Designing a nanobody against a Patescibacteria response regulator

A phenylalanine on one of the target's helices is the landmark of this site, its ring surrounded by side chains from all three binding loops of the starting nanobody. The target is a response regulator from the Patescibacteria group. Every structure here is modelled, so read each effect on binding as a prediction, not a measurement.

Target sequence: MDKNVFLIEDDRFLREMLSQKLSEQKIKVDVAMDGKTALEMVKTIKPDLVLSDLLLPDVDGFDILAEIQKNPNFANVPVLVLSNLDRMEDIKRAKDLGAKDFMVKSNFTSNEIVAKVKEFLKI

Starting nanobody: QVQLQESGGGLVQAGGSLRLSCVASGRSISNLLSVWFRQAPGKERKFVAAIFDNFALYAESVKGRFTISRDNAKNTVHLQMNSLKPEDTAVYYCHSRLLFRKDGYWGKGTQVTVSS

Modelled complex:
């Protein structure tokens, strides 16, 4: 049975590229392209993994992590952060809010990001 | 300093083909996201195609007709445009940026005119 990733990313090219690469691995992708959409989708979606940026145009990405952390539908859903934020306090704050890993965008290729997702999906 | 120069535009009849080139200088494009945009008179600049590494993305209106490619040895990005329609008439701009940054470098554009 196919796994499902909830991708929160406002950059069109990165969003489309990651969605396609994940789909090539038989992973379904649900997308939110801004924080407001992400917060609405959190109310009803049941993904196997969340892949989230924190730098969004409209809301604080840490508020999205907090909403996910308190939602029982996400209790066993790994949350991976993919962000340009690289300060230790931001990384620590994301992990305190339940993120299982924090990937600084400039340190990873698209293939490495997909491999990380597959690792946490155990596939 | 990255500089981009487009070429290959011109006048072509509907159904015809053109090949656009964008030559970069000052930096290798091998690690950049390369994008083609187009702008018809009085309209907003619109996405046409992008390439990063071996991944290409196309606007729906050109999918199947246009192919973006990259020649790293010549530091050049190409846009092969087949089955051209009058609606493809526009100035075509080359854009290059780092994958995770939205700002970047723009060429000055090349005119493509498709006559019926």
């Amino acid at each position: 049975m196919d796994k499902n990733v909830f991708l929160i990313e406002d950059d069109r090219f990165l969003r489309e590229m990651l969605s396609q690469k994940l789909s090539e691995q038989k992973i379904k992708v649900d997308v939110a392209m801004d924080g407001k959409t992400a917060l609405e989708m959190v109310k009803t979606i049941k993904p196997d993994l969340v892949l989230s940026d924190l730098l969004l145009p409209d809301v604080d990405g840490f508020d999205i992590l907090a909403e996910i952390q308190k939602n029982p539908n996400f209790a066993n859903v790994p949350v991976l952060v993919l962000s340009n934020l690289d300060r230790m306090e931001d990384i620590k704050r994301a992990k305190d809010l339940g993120a299982k890993d924090f990937m600084v965008k400039s340190n990873f290729t698209s293939n490495e990001i997909v491999a990380k997702v597959k690792e946490f999906l155990k596939i | 300093q990255v500089q981009l120069q487009e070429s290959g535009g011109g006048l072509v009849q509907a159904g015809g083909s053109l090949r656009l080139s964008c030559v970069a200088s000052g930096r290798s494009i091998s690690n950049l996201l390369s994008v083609w945009f187009r702008q018809a008179p009085g309209k907003e600049r619109k996405f046409v195609a992008a390439i990063f590494d071996n991944f290409a993305l196309y606007a729906e209106s050109v999918k199947g007709r246009f192919t973006i490619s990259r020649d790293n040895a010549k530091n050049t990005v190409h846009l092969q445009m087949n089955s051209l329609k009058p609606e493809d008439t526009a100035v075509y701009y080359c854009h290059s940026r780092l994958l995770f940054r939205k700002d970047g470098y723009w060429g000055k554009g090349t005119q493509v005119t498709v006559s019926s």

Numbering runs sequentially along each chain and follows no antibody scheme. The landmark is target F13, and the binding loops are CDR1, CDR2 and CDR3. Each round makes replacements in the reference, meaning the best binder so far, and is judged against it.

Round 1 makes the replacement L57R in CDR2, where the leucine rests against target F13 and E16. Could you say whether this is a favourable change for binding?

Result: No, it is predicted to be unfavourable, and the reference stays. The model cannot place the arginine reliably. Although target E16 offers an opposite charge, covering F13 with a nonpolar side chain may matter more.

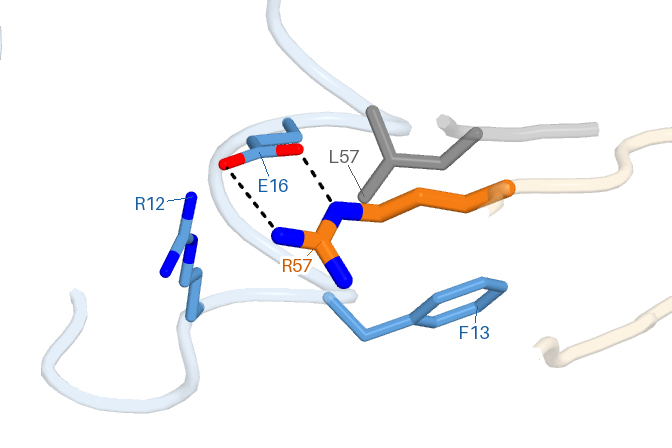
L57R beside target R12, F13 and E16, with the old side chain gray, the new one orange and target residues blue. Here and below, any dashes link polar atoms that lie close in one sampled model; some don't hold up in repeat predictions, and the text doesn't count them.

Round 2 tries A50R+R97K. In CDR2, A50 touches target F13, while R97 in CDR3 forms a salt bridge with target D11. Would this variant be expected to bind less well than the reference?

Result: Yes, weaker binding is predicted, so neither replacement is kept. No dependable bound arrangement emerges. Arginine may crowd F13, or the shorter lysine may pair less well with D11.

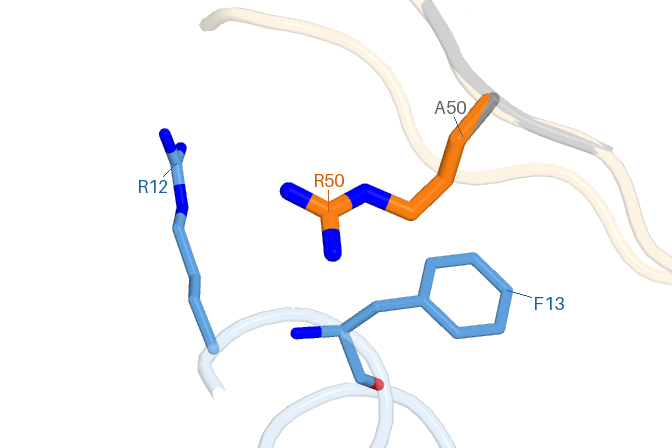
A50R laid onto the earlier design's pose, with target R12 and F13.

Round 3 tries F52E+F100L. F52 in CDR2 lies against target F13, and F100 in CDR3 against target L14 and K105. Is binding worse or better with this pair?

Result: Far better, by prediction, and this becomes the reference. E52 touches target M17 and forms a salt bridge with K21, while L100 nestles among target L14, L82, K105, T109, S110 and I113. Binder D53 also pairs with K21, binder F37 reaches F13, and binder F55 shifts from M17 to K21. Charge pairing and a better-fitting leucine are both plausible causes, but their shares cannot be separated.

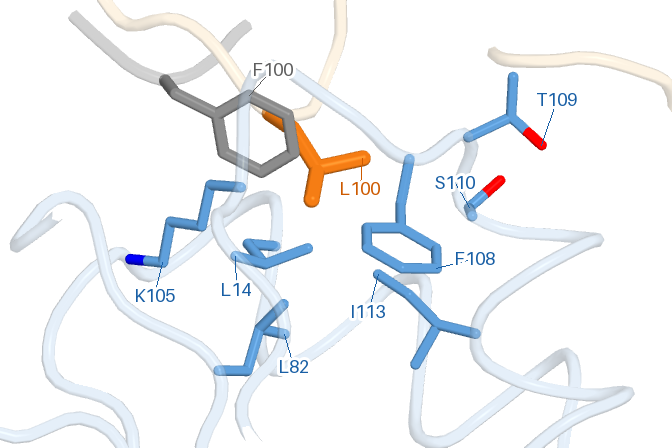
F100L among target L14, L82, K105, F108, T109, S110 and I113.

Round 4 makes L57S+Y58V in CDR2. L57 now lies across target F13, E16 and M17, whereas Y58 only grazes target R12. What would you expect this to do to binding strength, if anything?

Result: It is expected to weaken binding greatly, and the reference stands. The variant's placement is uncertain. Small, polar serine probably cannot cover the surface that leucine does, though losing the tyrosine may also matter.

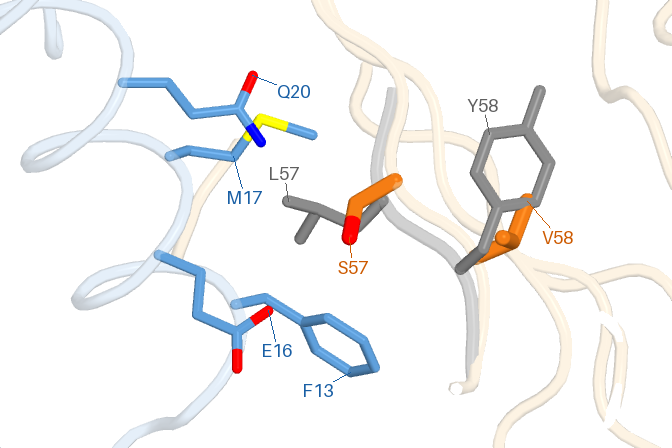
L57S+Y58V laid onto the earlier design's pose, with target F13, E16, M17 and Q20.

Round 5 makes L99I+L100I in CDR3. L99 touches target F13, L14 and M17, and L100 fills the pocket lined by target L14, L82 and I113. How would you rate this modification?

Result: Most likely harmful, the model predicts, so both leucines stay. I99 gains target T109 and S110 but loses F13, and I100 keeps only L82. New contacts from binder F55 to target M17 and binder K102 to target D10 do not compensate. Isoleucine branches nearer the backbone, which may spoil the fit.

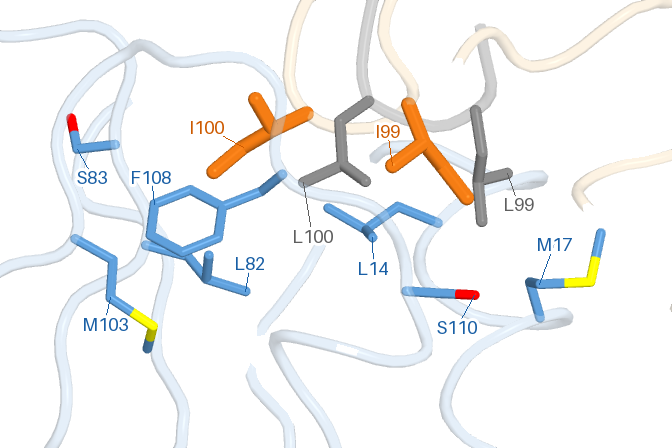
L99I+L100I with target L14, M17, L82, S83, M103, F108 and S110.

Round 6 tries N54G in CDR2, where the asparagine just brushes target E24. Would this be a stronger or a weaker candidate for binding?

Result: Neither; it seems about equivalent in the prediction, and the reference keeps N54. Glycine makes no lasting contact with the target, and there is probably little to lose here.

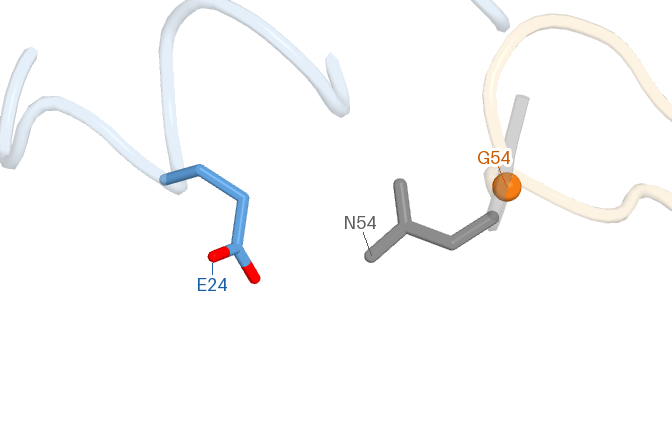
N54G beside target E24.

Round 7 combines L57R+L100W. L57 covers target F13, E16 and M17, and L100 occupies the pocket by target L82. Can you say whether the change favours binding?

Result: No, it is predicted to be very unfavourable and is dropped. Neither new side chain can be placed with confidence. L57R already does harm alone, and tryptophan may add to it by overfilling the pocket.

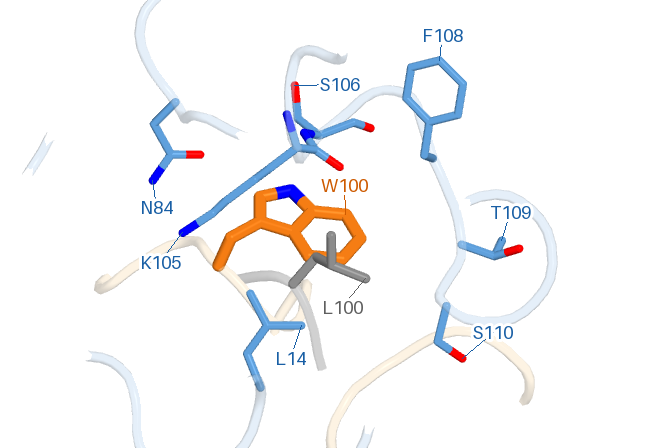
L100W with target L14, N84, K105, S106, F108, T109 and S110.

Round 8 tries A56K+L98R. The backbone of A56 in CDR2 hydrogen-bonds to target Q20, while L98 in CDR3 has no regular partner on the target. Should we expect this variant to bind less well?

Result: No, better binding is predicted, and both replacements enter the reference. K56 keeps the backbone bond, and R98 finds no consistent partner, so the contacts do not explain the gain.

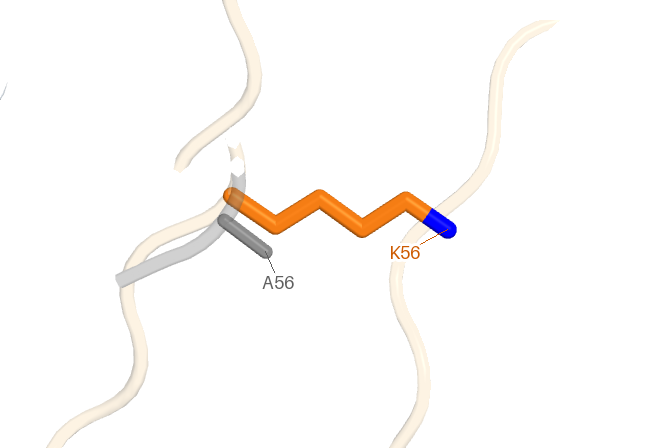
A56K, with no target residue near enough to draw.

Round 9 makes A50V+I51V in CDR2. A50 sits against target F13, and I51 lightly touches target M17. Does binding get worse or better?

Result: Far worse in the prediction, leaving the reference unchanged. V50 still meets F13, and V51 makes no stable contact. Binder F37 loses F13, binder F55 moves from target K21 and E24 to E16 and M17, and binder L99 gains target S110. Extra bulk at position 50 may shift the whole interface, though I51V could contribute.

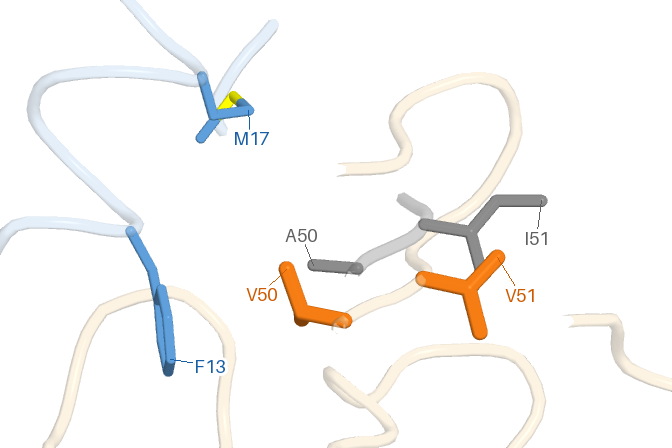
A50V+I51V with target F13 and M17.

Round 10 tries F55K+L57F, also in CDR2. F55 lies along target Q20, K21 and E24, and L57 against target F13 and E16. What effect, if any, would you expect on binding strength?

Result: A large weakening is expected, and the pair is set aside. The model settles on no clear arrangement. Lysine removes a ring and brings positive charge near K21, while phenylalanine may be too bulky beside F13; either could be responsible.

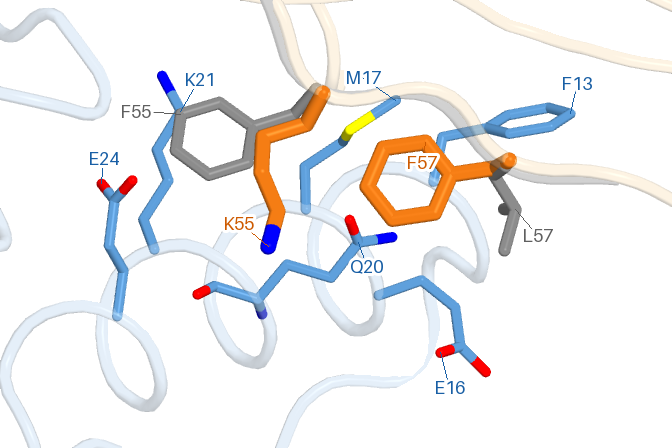
F55K+L57F laid onto the earlier design's pose, with target F13, E16, M17, Q20, K21 and E24.

Round 11 makes F55Y, adding a hydroxyl to the ring that lies along target Q20, K21 and E24. How do you rate its effect on binding?

Result: Most likely beneficial, by prediction, and Y55 joins the reference. Tyrosine keeps those contacts and adds a hydrogen bond to E24, although binder R101 loses touch with target S106. The new bond probably explains the gain, since a hydroxyl is a good donor to a carboxylate.

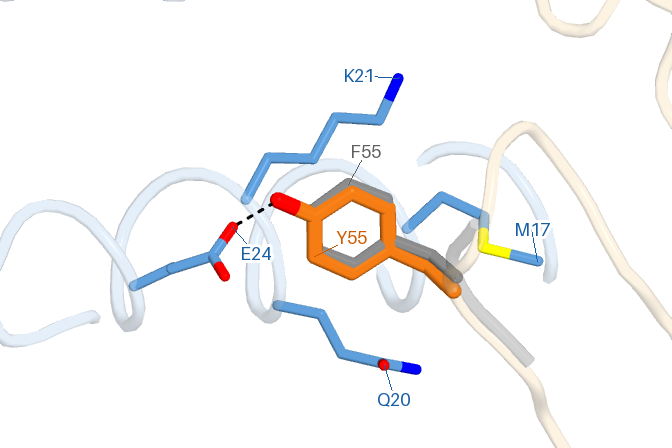
F55Y with target M17, Q20, K21 and E24.

Round 12 tries N54G+R101G. Neither N54 in CDR2 nor R101 in CDR3 now holds a persistent contact with the target. Is this a stronger or a weaker candidate?

Result: Stronger, it seems from the prediction, and it becomes the reference. The glycines make no steady contacts, but their neighbours gain some. Binder D53 hydrogen-bonds to target N111, and binder R98 bonds to the backbone of target K105 and leans on S106. Meanwhile binder K102 leaves target D11. Glycine may free the loops to settle. The neutral showing of N54G in round 6 points toward R101G, though that test uses a different reference.

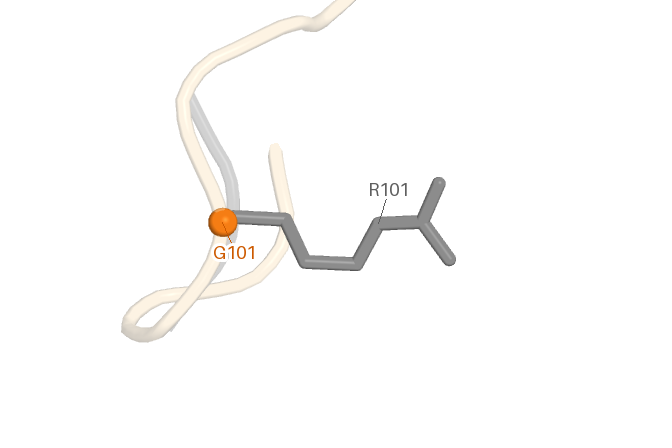
R101G, with no target residue near enough to draw.

Round 13 makes L33I+L99V. L33 in CDR1 touches target F13, and L99 in CDR3 touches target F13, L14 and M17. Would you call this change favourable for binding?

Result: No, it is predicted to be strongly unfavourable, and the leucines remain. The modelled complex is too uncertain to read contacts from. Both new residues branch close to the backbone, so, as in round 5, shape may matter as well as hydrophobicity.

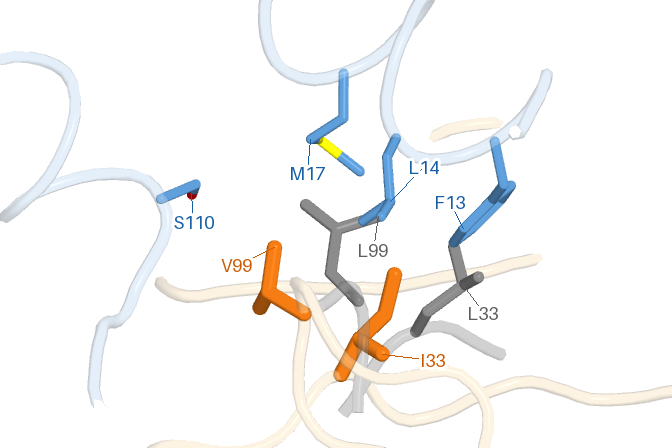
L33I+L99V with target F13, L14, M17 and S110.

Round 14 tries E52D+Y55F in CDR2. E52 touches target M17, pairs with K21 and hydrogen-bonds to S110, while Y55 lies along target Q20, K21 and E24, bonding to E24. Is poorer binding to be expected?

Result: Yes, much weaker binding is predicted, and the reference holds. D52 keeps only M17, F55 merely skims M17 and Q20, and binder L100 loses S110. Aspartate retains the charge but probably lacks the reach, and Y55F undoes the gain of round 11.

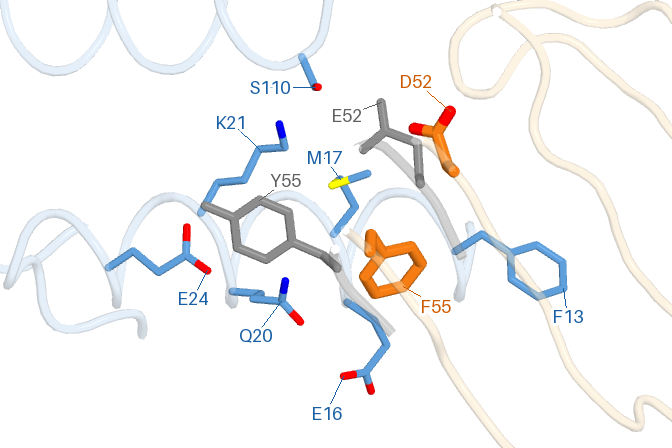
E52D+Y55F with target F13, E16, M17, Q20, K21, E24 and S110.

Round 15 makes R97H+L100F in CDR3. R97 forms the salt bridge to target D11, and L100 sits in the pocket by target L82. Is binding better or worse for it?

Result: Far worse, as computed, so neither is carried forward. No trustworthy placement is found. Histidine is shorter than arginine and mostly uncharged, which probably costs the salt bridge, and phenylalanine may suit the pocket less well than leucine.

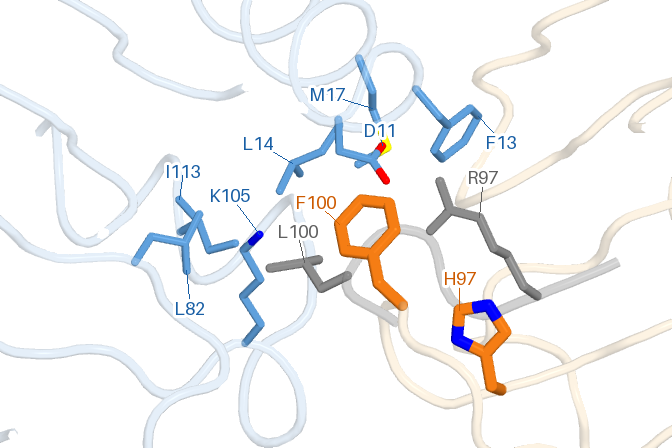
R97H+L100F with target D11, F13, L14, M17, L82, K105 and I113.

Round 16 tries E52R+Y55G. E52 engages target M17, K21 and S110, and Y55 covers target Q20, K21 and E24. What, if anything, do you expect to happen to binding strength?

Result: It is expected to fall sharply, and the reference is retained. The binder has no well-defined position in the model. Arginine could repel K21, and glycine leaves no side chain to lie along the helix.

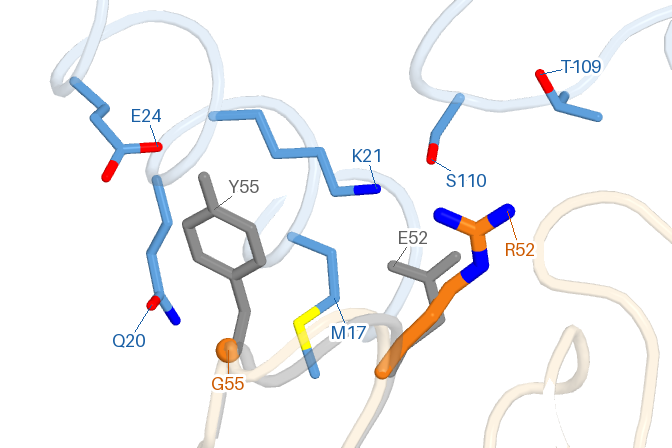
E52R+Y55G laid onto the earlier design's pose, with target M17, Q20, K21, E24, T109 and S110.

Round 17 makes E52L+Y55F. The polar partners of E52 are target K21 and S110, and that of Y55 is target E24. How would you rate these nonpolar replacements?

Result: Most likely very harmful, the model predicts, and they are not kept. L52 rests on target F13 and M17, and F55 on F13, E16, M17 and Q20. Binder D53 loses target K21 and N111, and binder K56 loses its bond to Q20. The polar links appear to hold CDR2 in register in a way that extra nonpolar contact cannot.

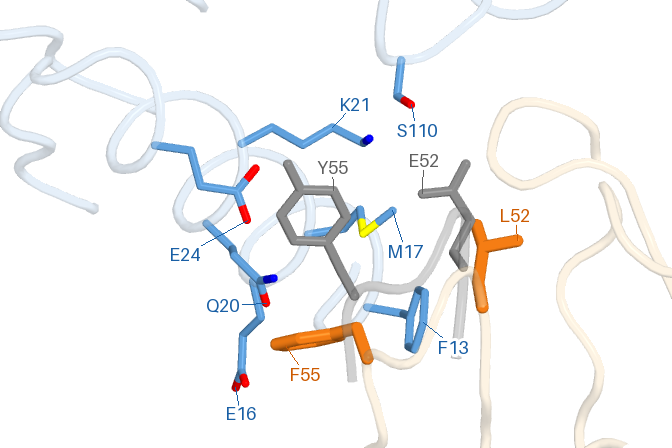
E52L+Y55F with target F13, E16, M17, Q20, K21, E24 and S110.

Round 18 tries K56R+R98L. K56 bonds through its backbone to target Q20, while R98 bonds to the backbone of target K105 and F108 and touches S106. Would this variant be a stronger or a weaker candidate?

Result: Weaker, it seems from the prediction, so the reference stays. R56 preserves the bond to Q20, but L98 has no lasting hold on the target. Losing the bonds of R98 is the likelier cause, although neither replacement is tested alone.

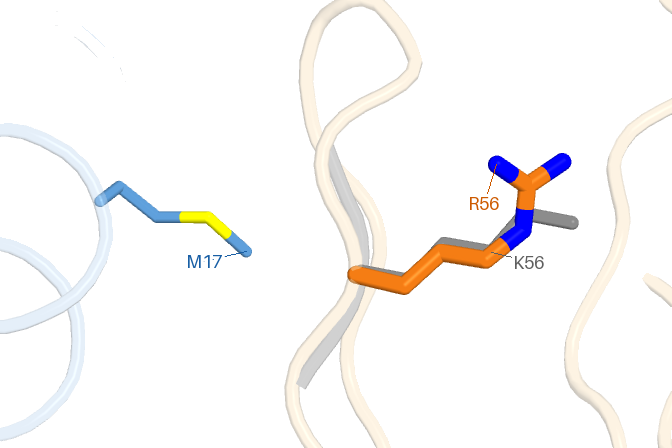
K56R with target M17.

The best design overall comes from round 12. It carries F52E+N54G+F55Y+A56K+L98R+F100L+R101G, has a confidently modelled interface and is predicted to bind far better than the starting nanobody.

Final nanobody: QVQLQESGGGLVQAGGSLRLSCVASGRSISNLLSVWFRQAPGKERKFVAAIEDGYKLYAESVKGRFTISRDNAKNTVHLQMNSLKPEDTAVYYCHSRRLLGKDGYWGKGTQVTVSS

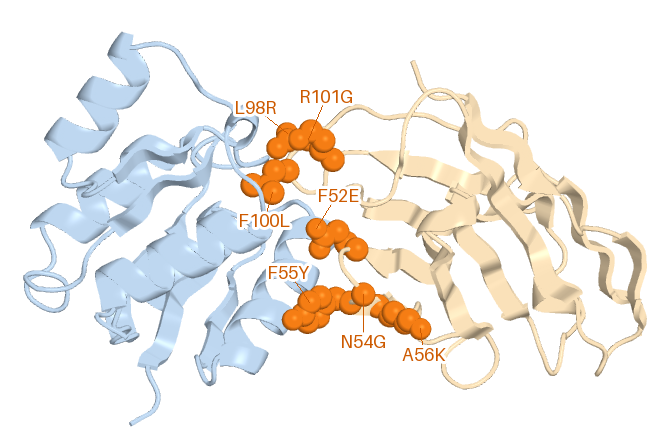
The whole final complex, with the target pale blue, the binder pale orange and side chains that differ from the start as orange spheres.

What does this target want from a binder? The predictions favour a close nonpolar fit around target F13, built from binder L33, V35, F37, F47, A50, L57 and L99, with position 50 kept small. They also favour leucine at binder position 100, in the pocket by target L14, L82 and I113.

Around that core, they favour polar side chains with the right reach: binder E52 and D53 for target K21, Y55 for target E24, R97 for target D11, and R98 for the target backbone at K105 and F108. Binder position 56 meets target Q20 through its backbone, and positions 54 and 101 accept glycine.

The predictions argue against arginine at binder position 57. Less certainly, because these replacements come in pairs, they also argue against added bulk at 50, serine or phenylalanine at 57, isoleucine or valine in place of the core leucines, aromatic rings at 100, a shorter, nonpolar or positive residue at 52, and giving up the ring at 55 or the arginines at 97 and 98.